Client: The site I want to cover on the HPr family phosphocarrier protein from Acetobacteraceae mixes greasy methionines and leucines with charged arginines and glutamates. How does an antibody Fv suit both?

The target is: MSQDLFVRELRIVNRLGLHARAAAKLVTTAEGYEAETTVERAGNVVSALSIMGLMMLGAGEGETILVRSHGQQAREALEAVVALISDGFGERD

The starting Fv is: VH: EVQLVESGGGLVQPGGSLRLSCAASGYTGKNVAFNWVRQAPGKGLEWVGWIYKGNGMKTYAADFKRRFTFSLDTSKSTAYLQMNSLRAEDTAVYYCAKISELGYKPTLGMDVWGQGTLVTVSS VL: DIQMTQSPSSLSASVGDRVTITCSASQDIDDDLNWYQQKPGKAPKVLIYFADRLLSGVPSRFSGSGSGTDFTLTISSLQPEDFATYYCQQLFEQTFTFGQGTKVEIK

Here is the predicted structure of the unmutated complex.
């Protein structure tokens, strides 16, 4: 059973997008799981453990990203990252 | 221990071209962005742009994107800055710098800098 | 590109003075701002990241504050080794522009 192949397409909902603080929160969230998580935008794929990589995607409000997780806790990792992104990284807009 | 060494600076005439190198030692990971920053004599720091080692993504400050190009040689852990159509106002010390990243408590400062290489553009 | 404006461009102060330097961004950058110190002939070094977080080894007389568009660097009691030029830098998105710098001189 391959529970380690999870993919979700998401839209950025916070006004400031995937800026440095948001990227740091994503890294901290992804680090908490035994899974390899990546984020893709416009054909560029980066590790969810790299703040610079995440920022360099340039994902602003309303833009679409693709999140993938695989590994022992892939589902839990993806759900946590999806929740963070869907909550707008906890930012008030 | 990461170290960065810039080279390739020198005297060039207006309209000329020059390629700068930034050789990195002590780091072999993919999650590094090489930043180029310049400082004209007696002036402030000016960010030129960055290139990401992992996949070659790059961004230039608006003033440079038509004349400057970044590239990488990952086999030599070296980033390059190609400067074309040089002008007198491009005279500066050019630094490469690496931003600290990764880990539980990321620190996003440019915390590793080279010593810089001087580019002089004059007739 | 996000423009960063520092004030003042230069100042003169005595050892023991409280020094305040401000930095304004052309748009909301949350707290995605660093402060650097540069001494003549040397590469800059990071003092503060995410607007108010002091790097390890940086003296506690340095502090930062602000979010959104307005940021402040404070030196609570200026020391001889603090005479330098200070820069803010935004790291909000794909560009990482610097302010023009504030030179702190001995008077």
């Amino acid at each position: 059973m391959s529970q380690d192949l999870f993919v979700r397409e998401l839209r950025i909902v916070n006004r400031l997008g995937l800026h440095a603080r948001a990227a740091a929160k994503l890294v901290t969230t992804a680090e908490g799981y035994e899974a390899e998580t990546t984020v893709e935008r416009a054909g560029n794929v980066v590790s969810a453990l790299s703040i610079m990589g995440l920022m360099m995607l340039g994902a602003g409000e309303g833009e679409t990203i693709l999140v993938r997780s695989h590994g022992q806790q892939a589902r839990e990792a993806l759900e946590a990252v999806v929740a963070l992104i869907s909550d707008g990284f906890g930012e008030r807009d | 221990e990461v170290q960065l060494v810039e080279s390739g600076g020198g005297l060039v005439q207006p309209g000329g071209s020059l390629r700068l190198s930034c050789a990195a030692s002590g780091y072999t990971g993919k999650n590094v962005a090489f930043n180029w920053v310049r400082q004209a004599p007696g002036k402030g720091l000016e960010w030129v742009g960055w290139i990401y080692k992992g996949n070659g993504m790059k961004t230039y400050a608006a003033d440079f994107k038509r004349r400057f190009t970044f590239s990488l040689d990952t086999s030599k852990s070296t980033a390059y800055l190609q400067m074309n159509s040089l002008r007198a106002e491009d005279t500066a010390v050019y630094y490469c710098a690496k931003i600290s990243e990764l880990g539980y408590k990321p620190t996003l400062g440019m915390d590793v800098w080279g010593q810089g290489t001087l580019v002089t553009v004059s007739s | 590109d996000i423009q960063m404006t520092q004030s003042p461009s230069s100042l003169s102060a005595s050892v023991g003075d409280r020094v305040t330097i401000t930095c304004s961004a052309s748009q909301d950058i949350d707290d995605d701002l660093n402060w650097y110190q540069q001494k003549p002939g040397k590469a800059p070094k990071v003092l503060i990241y995410f607007a108010d977080r002091l790097l390890s080894g940086v003296p506690s007389r340095f502090s930062g504050s602000g979010s959104g568009t307005d940021f402040t660097l404070t030196i609570s009691s200026l020391q001889p080794e603090d005479f330098a030029t200070y820069y803010c830098q935004q790291l909000f998105e794909q560009t990482f522009t610097f302010g023009q710098g504030t030179k702190v001189e001995i008077k």

Consultant: In general, by covering the nonpolar surface closely while leaving charges either solvated or paired. All structures and outcomes here are computed, and no affinity is measured. Numbering runs sequentially along each chain. Each round is compared with the reference, the best design so far.

Client: Heavy-chain Glu101 hydrogen-bonds to target Ser50 and the Met52 backbone, and light-chain Phe92 rests on target Leu16 and His19. How would heavy-chain Glu101Gly + light-chain Phe92Leu change engagement?

Consultant: Predicted engagement is about unchanged, so the reference stays. Glycine loses those contacts, but leucine keeps both partners. Heavy-chain Asn31 gains a hydrogen bond to target Ser50, which may compensate.

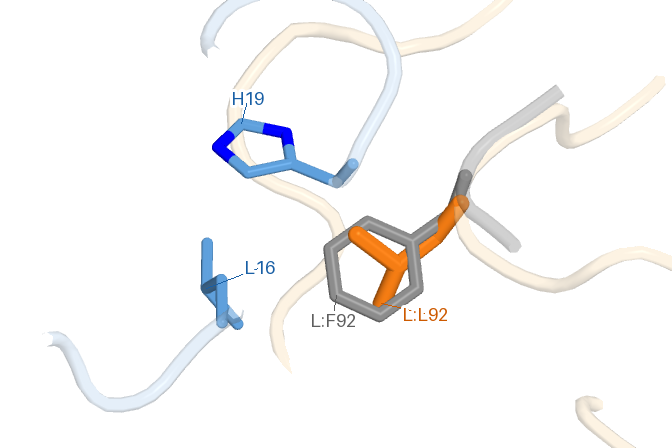
Light-chain Phe92Leu beside target Leu16 and His19, with the old side chain gray, the new one orange and target residues blue. Each close-up shows one of several predicted models, with close polar atoms joined by dashes; the text counts only contacts that most of the models share.

Client: Light-chain Phe50 lies against target Ala20, Arg21 and Ala24, and light-chain Arg53 sits near that same arginine. With light-chain Phe50Gln + Arg53Gln, is binding tightened or loosened?

Consultant: Seemingly neither, in the prediction. Neither glutamine holds a steady contact, and light-chain Asp30 replaces Asp31 as target Arg21's salt-bridge partner. Relief of charge repulsion may offset the lost ring.

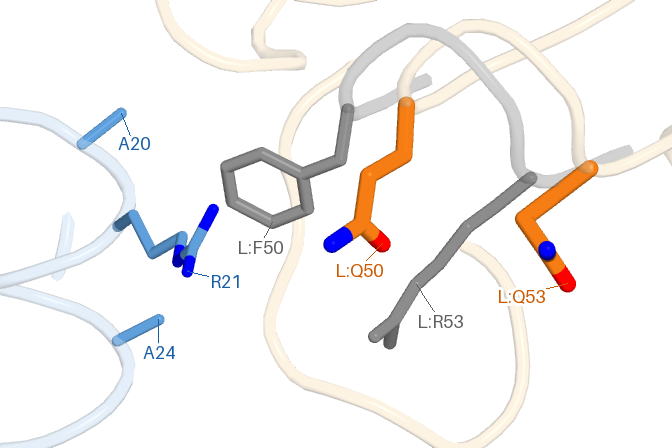
Light-chain Phe50Gln + Arg53Gln with target Ala20, Arg21 and Ala24.

Client: Heavy-chain Ala33 touches target Met52. Light-chain Asp32 hydrogen-bonds to target His19 and the backbone of Ala20 and Arg21. Would heavy-chain Ala33Asp + light-chain Asp32Asn tighten or loosen the grip?

Consultant: Loosen it, the model predicts. The asparagine drops the bond to target Ala20, while the new aspartate puts a charge against Met52. Burying that charge is plausibly costly, though either swap could contribute.

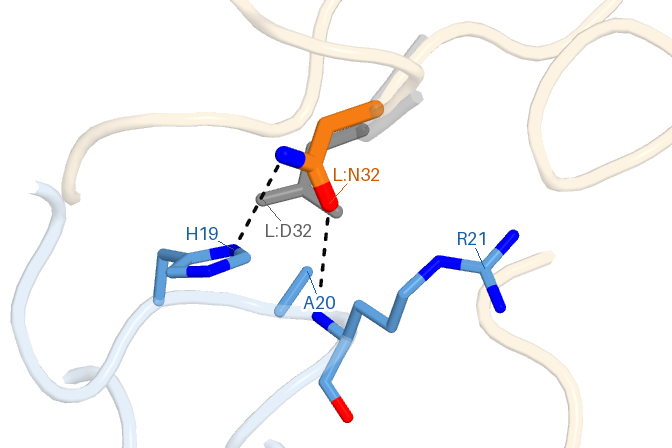
Light-chain Asp32Asn with target His19, Ala20 and Arg21.

Client: In CDR-H3, heavy-chain Tyr104's backbone hydrogen-bonds to target Glu31, and heavy-chain Lys105 has no steady partner. I only have budget for variants that improve binding. Does Tyr104His + Lys105Gly qualify?

Consultant: It qualifies; predicted binding goes up, and this becomes the reference. Neither new residue steadily touches the target, so their contacts don't explain the gain. Glycine may let the loop settle differently.

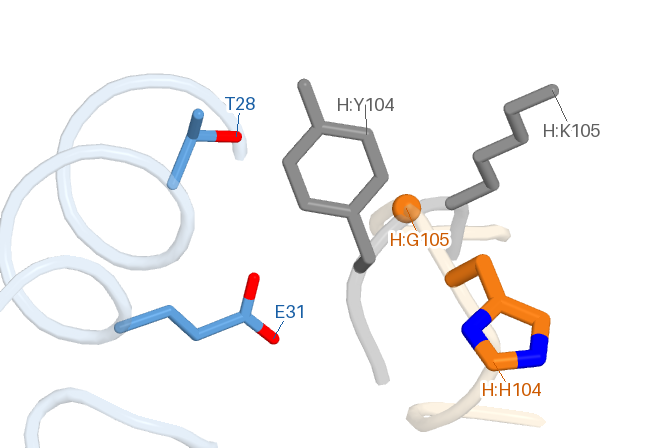
Heavy-chain Tyr104His + Lys105Gly with target Thr28 and Glu31.

Client: Light-chain Asp32 still bonds to target His19, Ala20 and Arg21, while light-chain Leu91 grazes target Ala20 and Met55. What would light-chain Asp32Glu + Leu91Asp do to engagement?

Consultant: It weakens modelled engagement. Glutamate loses the hydrogen bonds, the aspartate remains peripheral, and heavy-chain Pro106 and Leu108 leave target Ile51. Extra length may spoil the bonding geometry, or the added charge may sit badly beside nonpolar residues.

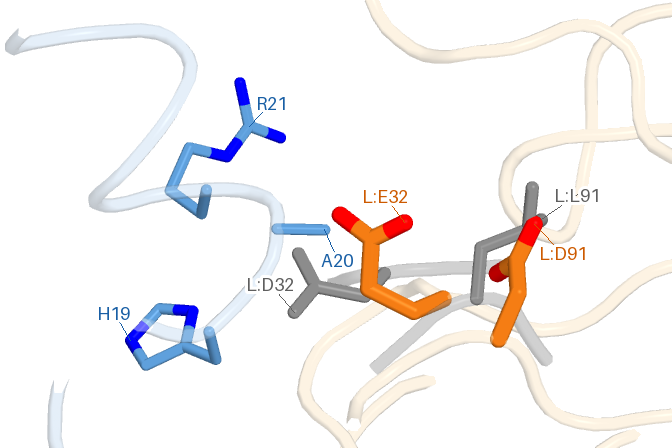
Light-chain Asp32Glu + Leu91Asp with target His19, Ala20 and Arg21.

Client: Light-chain Phe50 covers target Ala20, Arg21 and Ala24, and light-chain Phe96 meets target Met52 and Met55. Is binding tighter or looser with light-chain Phe50Leu + Phe96Tyr?

Consultant: Much looser, by the look of the prediction. Leucine has no steady contact, and tyrosine keeps only target Met55. Heavy-chain Trp50 also loses target Met52. A hydroxyl may be unwelcome among these methionines, but the two swaps can't be separated.

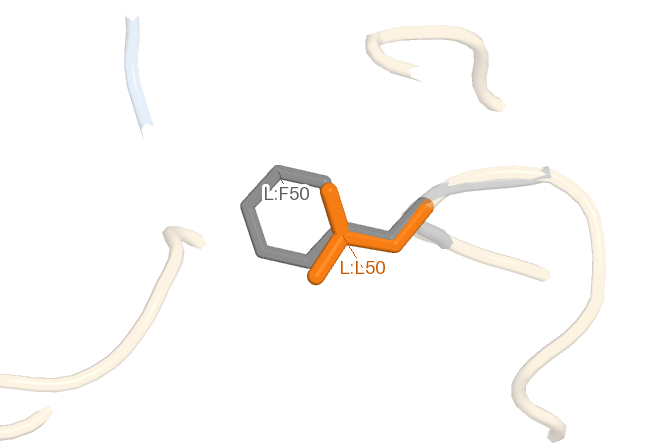
Light-chain Phe50Leu, with the old binder laid onto the new pose and no target residue close enough to draw.

Client: Take heavy-chain Ala33, against target Met52, and light-chain Phe50 again, over target Ala20, Arg21 and Ala24. Would heavy-chain Ala33Leu + light-chain Phe50Leu tighten the grip or loosen it?

Consultant: Loosen it greatly, as computed. No reliable bound arrangement emerges, so there are no new contacts to read. Crowding at target Met52 on top of losing the ring is one possibility.

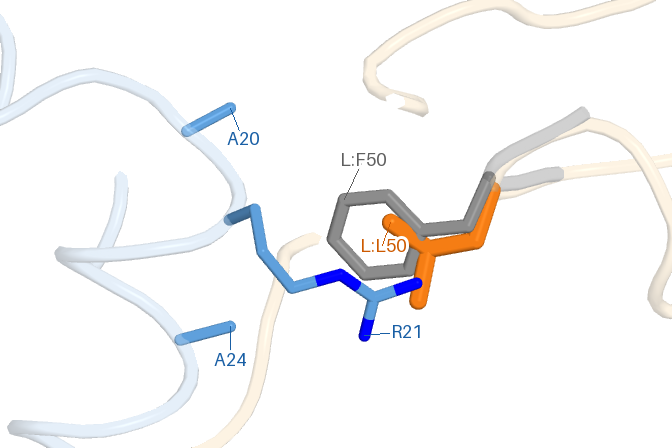
Light-chain Phe50Leu, laid onto the earlier design's pose, with target Ala20, Arg21 and Ala24.

Client: Heavy-chain Pro106 nestles against target Ala24 and Ile51. Light-chain Phe92 contacts target Leu16 and His19 and shares a backbone hydrogen bond with Ala20. Does heavy-chain Pro106Leu + light-chain Phe92Leu earn a place in my budget?

Consultant: It doesn't; predicted binding goes down. Heavy-chain Leu106 loses touch with the target, and light-chain Leu92 keeps its packing but loses the backbone bond. Phe92Leu was tolerated in another pairing, so I suspect the proline, whose ring may hold the loop in shape.

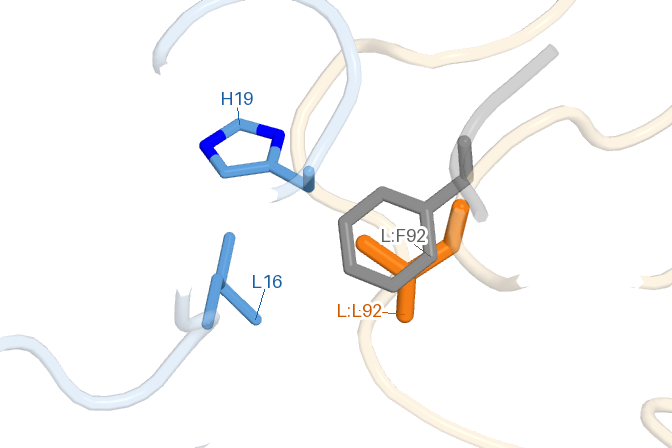
Light-chain Phe92Leu with target Leu16 and His19.

Client: Heavy-chain Asn31 leans on target Ser50, and light-chain Phe50 on target Ala20, Arg21 and Ala24. How would heavy-chain Asn31Phe + light-chain Phe50Gln change engagement?

Consultant: It is predicted to weaken. Neither replacement finds a steady partner, and heavy-chain Pro106 and Leu108 lose target Ile51. Phenylalanine may suit the small polar serine poorly, and this time light-chain Arg53 remains, so no repulsion is relieved.

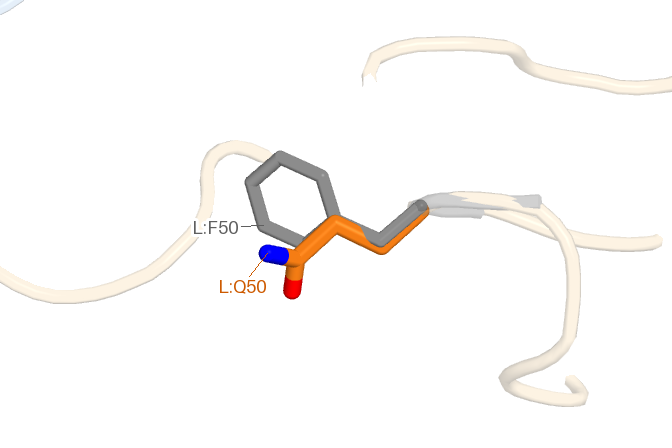
Light-chain Phe50Gln, with the old binder laid onto the new pose and no target residue near enough to draw.

Client: Heavy-chain Ile99 touches target Met52, and light-chain Leu91 only brushes target Ala20 and Met55. With heavy-chain Ile99Val + light-chain Leu91Ile, is binding tightened or loosened?

Consultant: Apparently neither, in the model, so the reference stands. Valine still reaches target Met52, and isoleucine settles against Ala20. These modest nonpolar changes seem to preserve the fit.

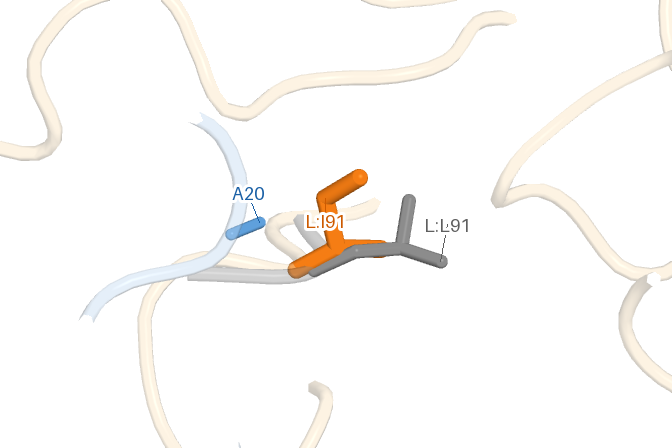
Light-chain Leu91Ile beside target Ala20.

Client: Heavy-chain Thr59 skims target Met56, and light-chain Asp32 has its bonds to target His19, Ala20 and Arg21. Would heavy-chain Thr59Glu + light-chain Asp32Ser tighten or loosen the grip?

Consultant: Likely neither, as predicted. Glutamate makes no steady contact, and serine only grazes the aspartate's partners. The contacts don't explain this tolerance, but it suggests those hydrogen bonds are dispensable here.

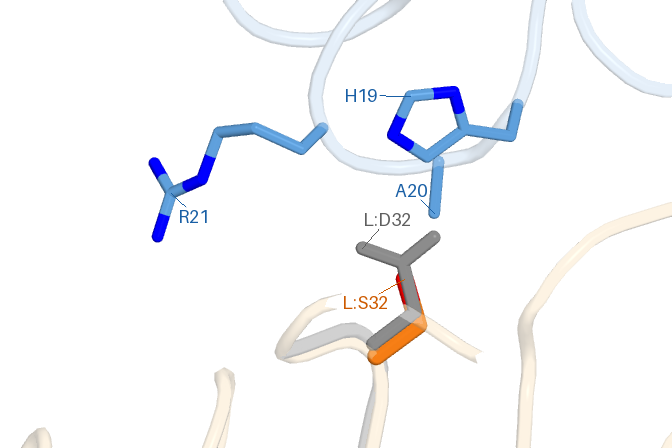
Light-chain Asp32Ser with target His19, Ala20 and Arg21.

Client: Heavy-chain Ile99 sits on target Met52. Light-chain Asp30 touches target Leu16 and His19, near the like charge of Glu91. Does heavy-chain Ile99Tyr + light-chain Asp30Gln qualify as an improvement?

Consultant: It doesn't; expected binding falls. Glutamine removes the repulsion and hydrogen-bonds to target His19, and tyrosine still touches Met52. However, heavy-chain Tyr52 loses its hydrogen bond to target Ser50, perhaps because the added bulk shifts the fit.

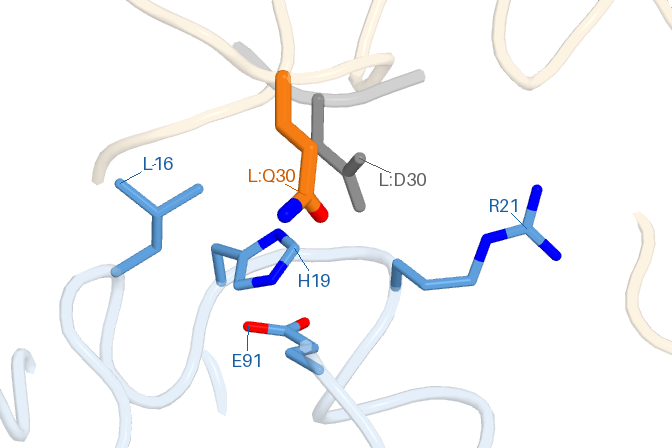
Light-chain Asp30Gln with target Leu16, His19, Arg21 and Glu91.

Client: Heavy-chain Ala33 meets target Met52, and light-chain Phe92 meets target Leu16, His19 and the Ala20 backbone. How would heavy-chain Ala33Leu + light-chain Phe92Asn affect engagement?

Consultant: It sharply weakens predicted engagement, leaving no dependable model of the complex. Both pairings containing Ala33Leu end this way, which suggests little room beside target Met52. Asparagine may also cover Leu16 poorly.

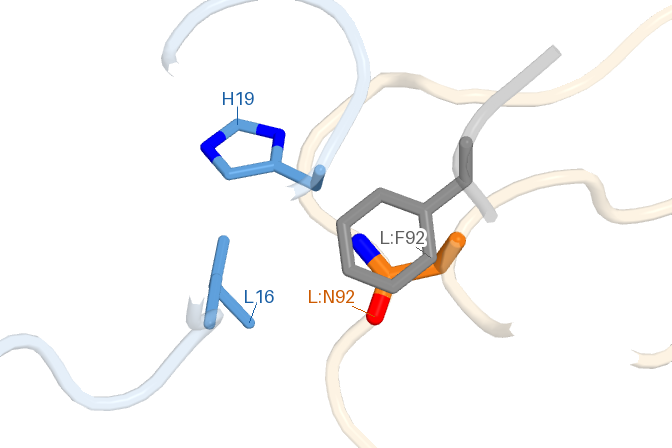
Light-chain Phe92Asn with target Leu16 and His19.

Client: Heavy-chain Leu102 has no steady contact in the reference, while light-chain Phe50 spans target Ala20, Arg21 and Ala24. Is binding tightened or loosened by heavy-chain Leu102Phe + light-chain Phe50Ile?

Consultant: Loosened, going by the prediction. Neither new side chain engages, and light-chain Asp32 loses its bonds to the target backbone. A branched side chain may be a poor substitute for a flat ring on this helix.

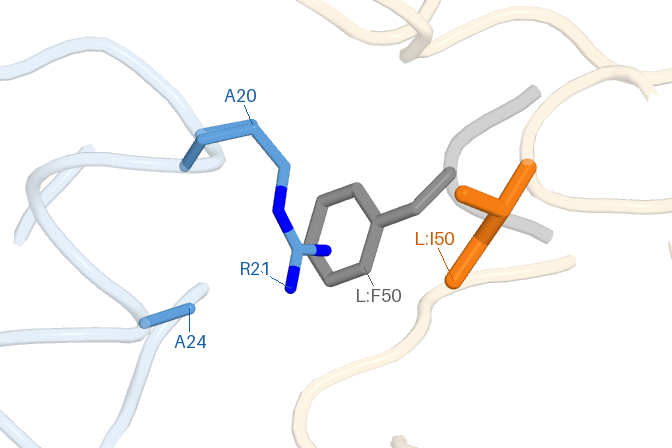
Light-chain Phe50Ile with target Ala20, Arg21 and Ala24.

Client: Heavy-chain Leu102 and Gly103 both lack steady partners. Is Leu102Lys + Gly103Ile worth my budget?

Consultant: It is; predicted binding rises, making this the reference. Lysine forms a salt bridge with target Glu31, isoleucine has no steady contact, and heavy-chain Pro106 loses target Ile51. The charge pair is the likeliest reason, though isoleucine could help shape the loop.

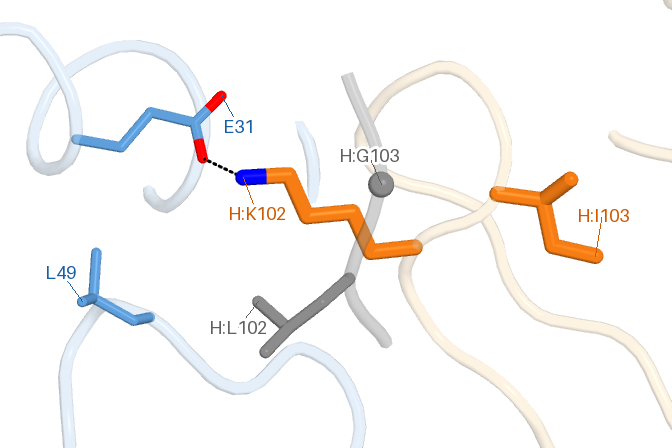
Heavy-chain Leu102Lys + Gly103Ile with target Glu31 and Leu49.

Client: Which design comes out best overall?

Consultant: The one carrying heavy-chain Leu102Lys + Gly103Ile + Tyr104His + Lys105Gly, all in CDR-H3. Its interface is confidently modelled, and its predicted binding is far better than the starting design's.

Its sequence is: VH: EVQLVESGGGLVQPGGSLRLSCAASGYTGKNVAFNWVRQAPGKGLEWVGWIYKGNGMKTYAADFKRRFTFSLDTSKSTAYLQMNSLRAEDTAVYYCAKISEKIHGPTLGMDVWGQGTLVTVSS VL: DIQMTQSPSSLSASVGDRVTITCSASQDIDDDLNWYQQKPGKAPKVLIYFADRLLSGVPSRFSGSGSGTDFTLTISSLQPEDFATYYCQQLFEQTFTFGQGTKVEIK

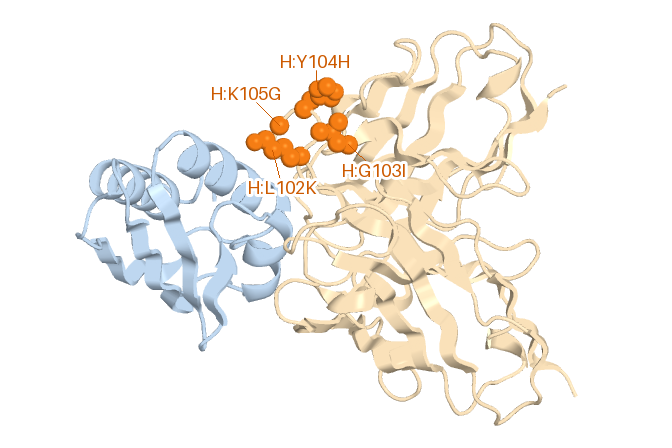
The whole final complex, with the target pale blue, the binder pale orange and side chains that differ from the start as orange spheres.

Client: So what does this target want from a binder?

Consultant: The predictions favor close nonpolar cover for target Met52, Met55 and Met56, shared among heavy-chain Trp50, Tyr52 and Leu108 and light-chain Phe96. Beside target Met52, they favor little alanine at heavy-chain 33 and isoleucine or valine at heavy-chain 99. Along the target helix bearing Ala24, they favor light-chain Phe50 and heavy-chain Pro106, with phenylalanine or possibly leucine at light-chain 92 over target Leu16.

Around that core, the best model pairs heavy-chain Lys102 with target Glu31, and light-chain Asp28 and Asp31 with target Arg15 and Arg21. Heavy-chain Glu101 and light-chain Asp32 supply hydrogen bonds, yet each can be replaced in at least one pairing.

Since every swap comes with a partner, the cautions are inferences: avoid bulk or charge at heavy-chain 33, a large ring at heavy-chain 99, aliphatic replacements for light-chain Phe50, and extra polarity against the target's methionines.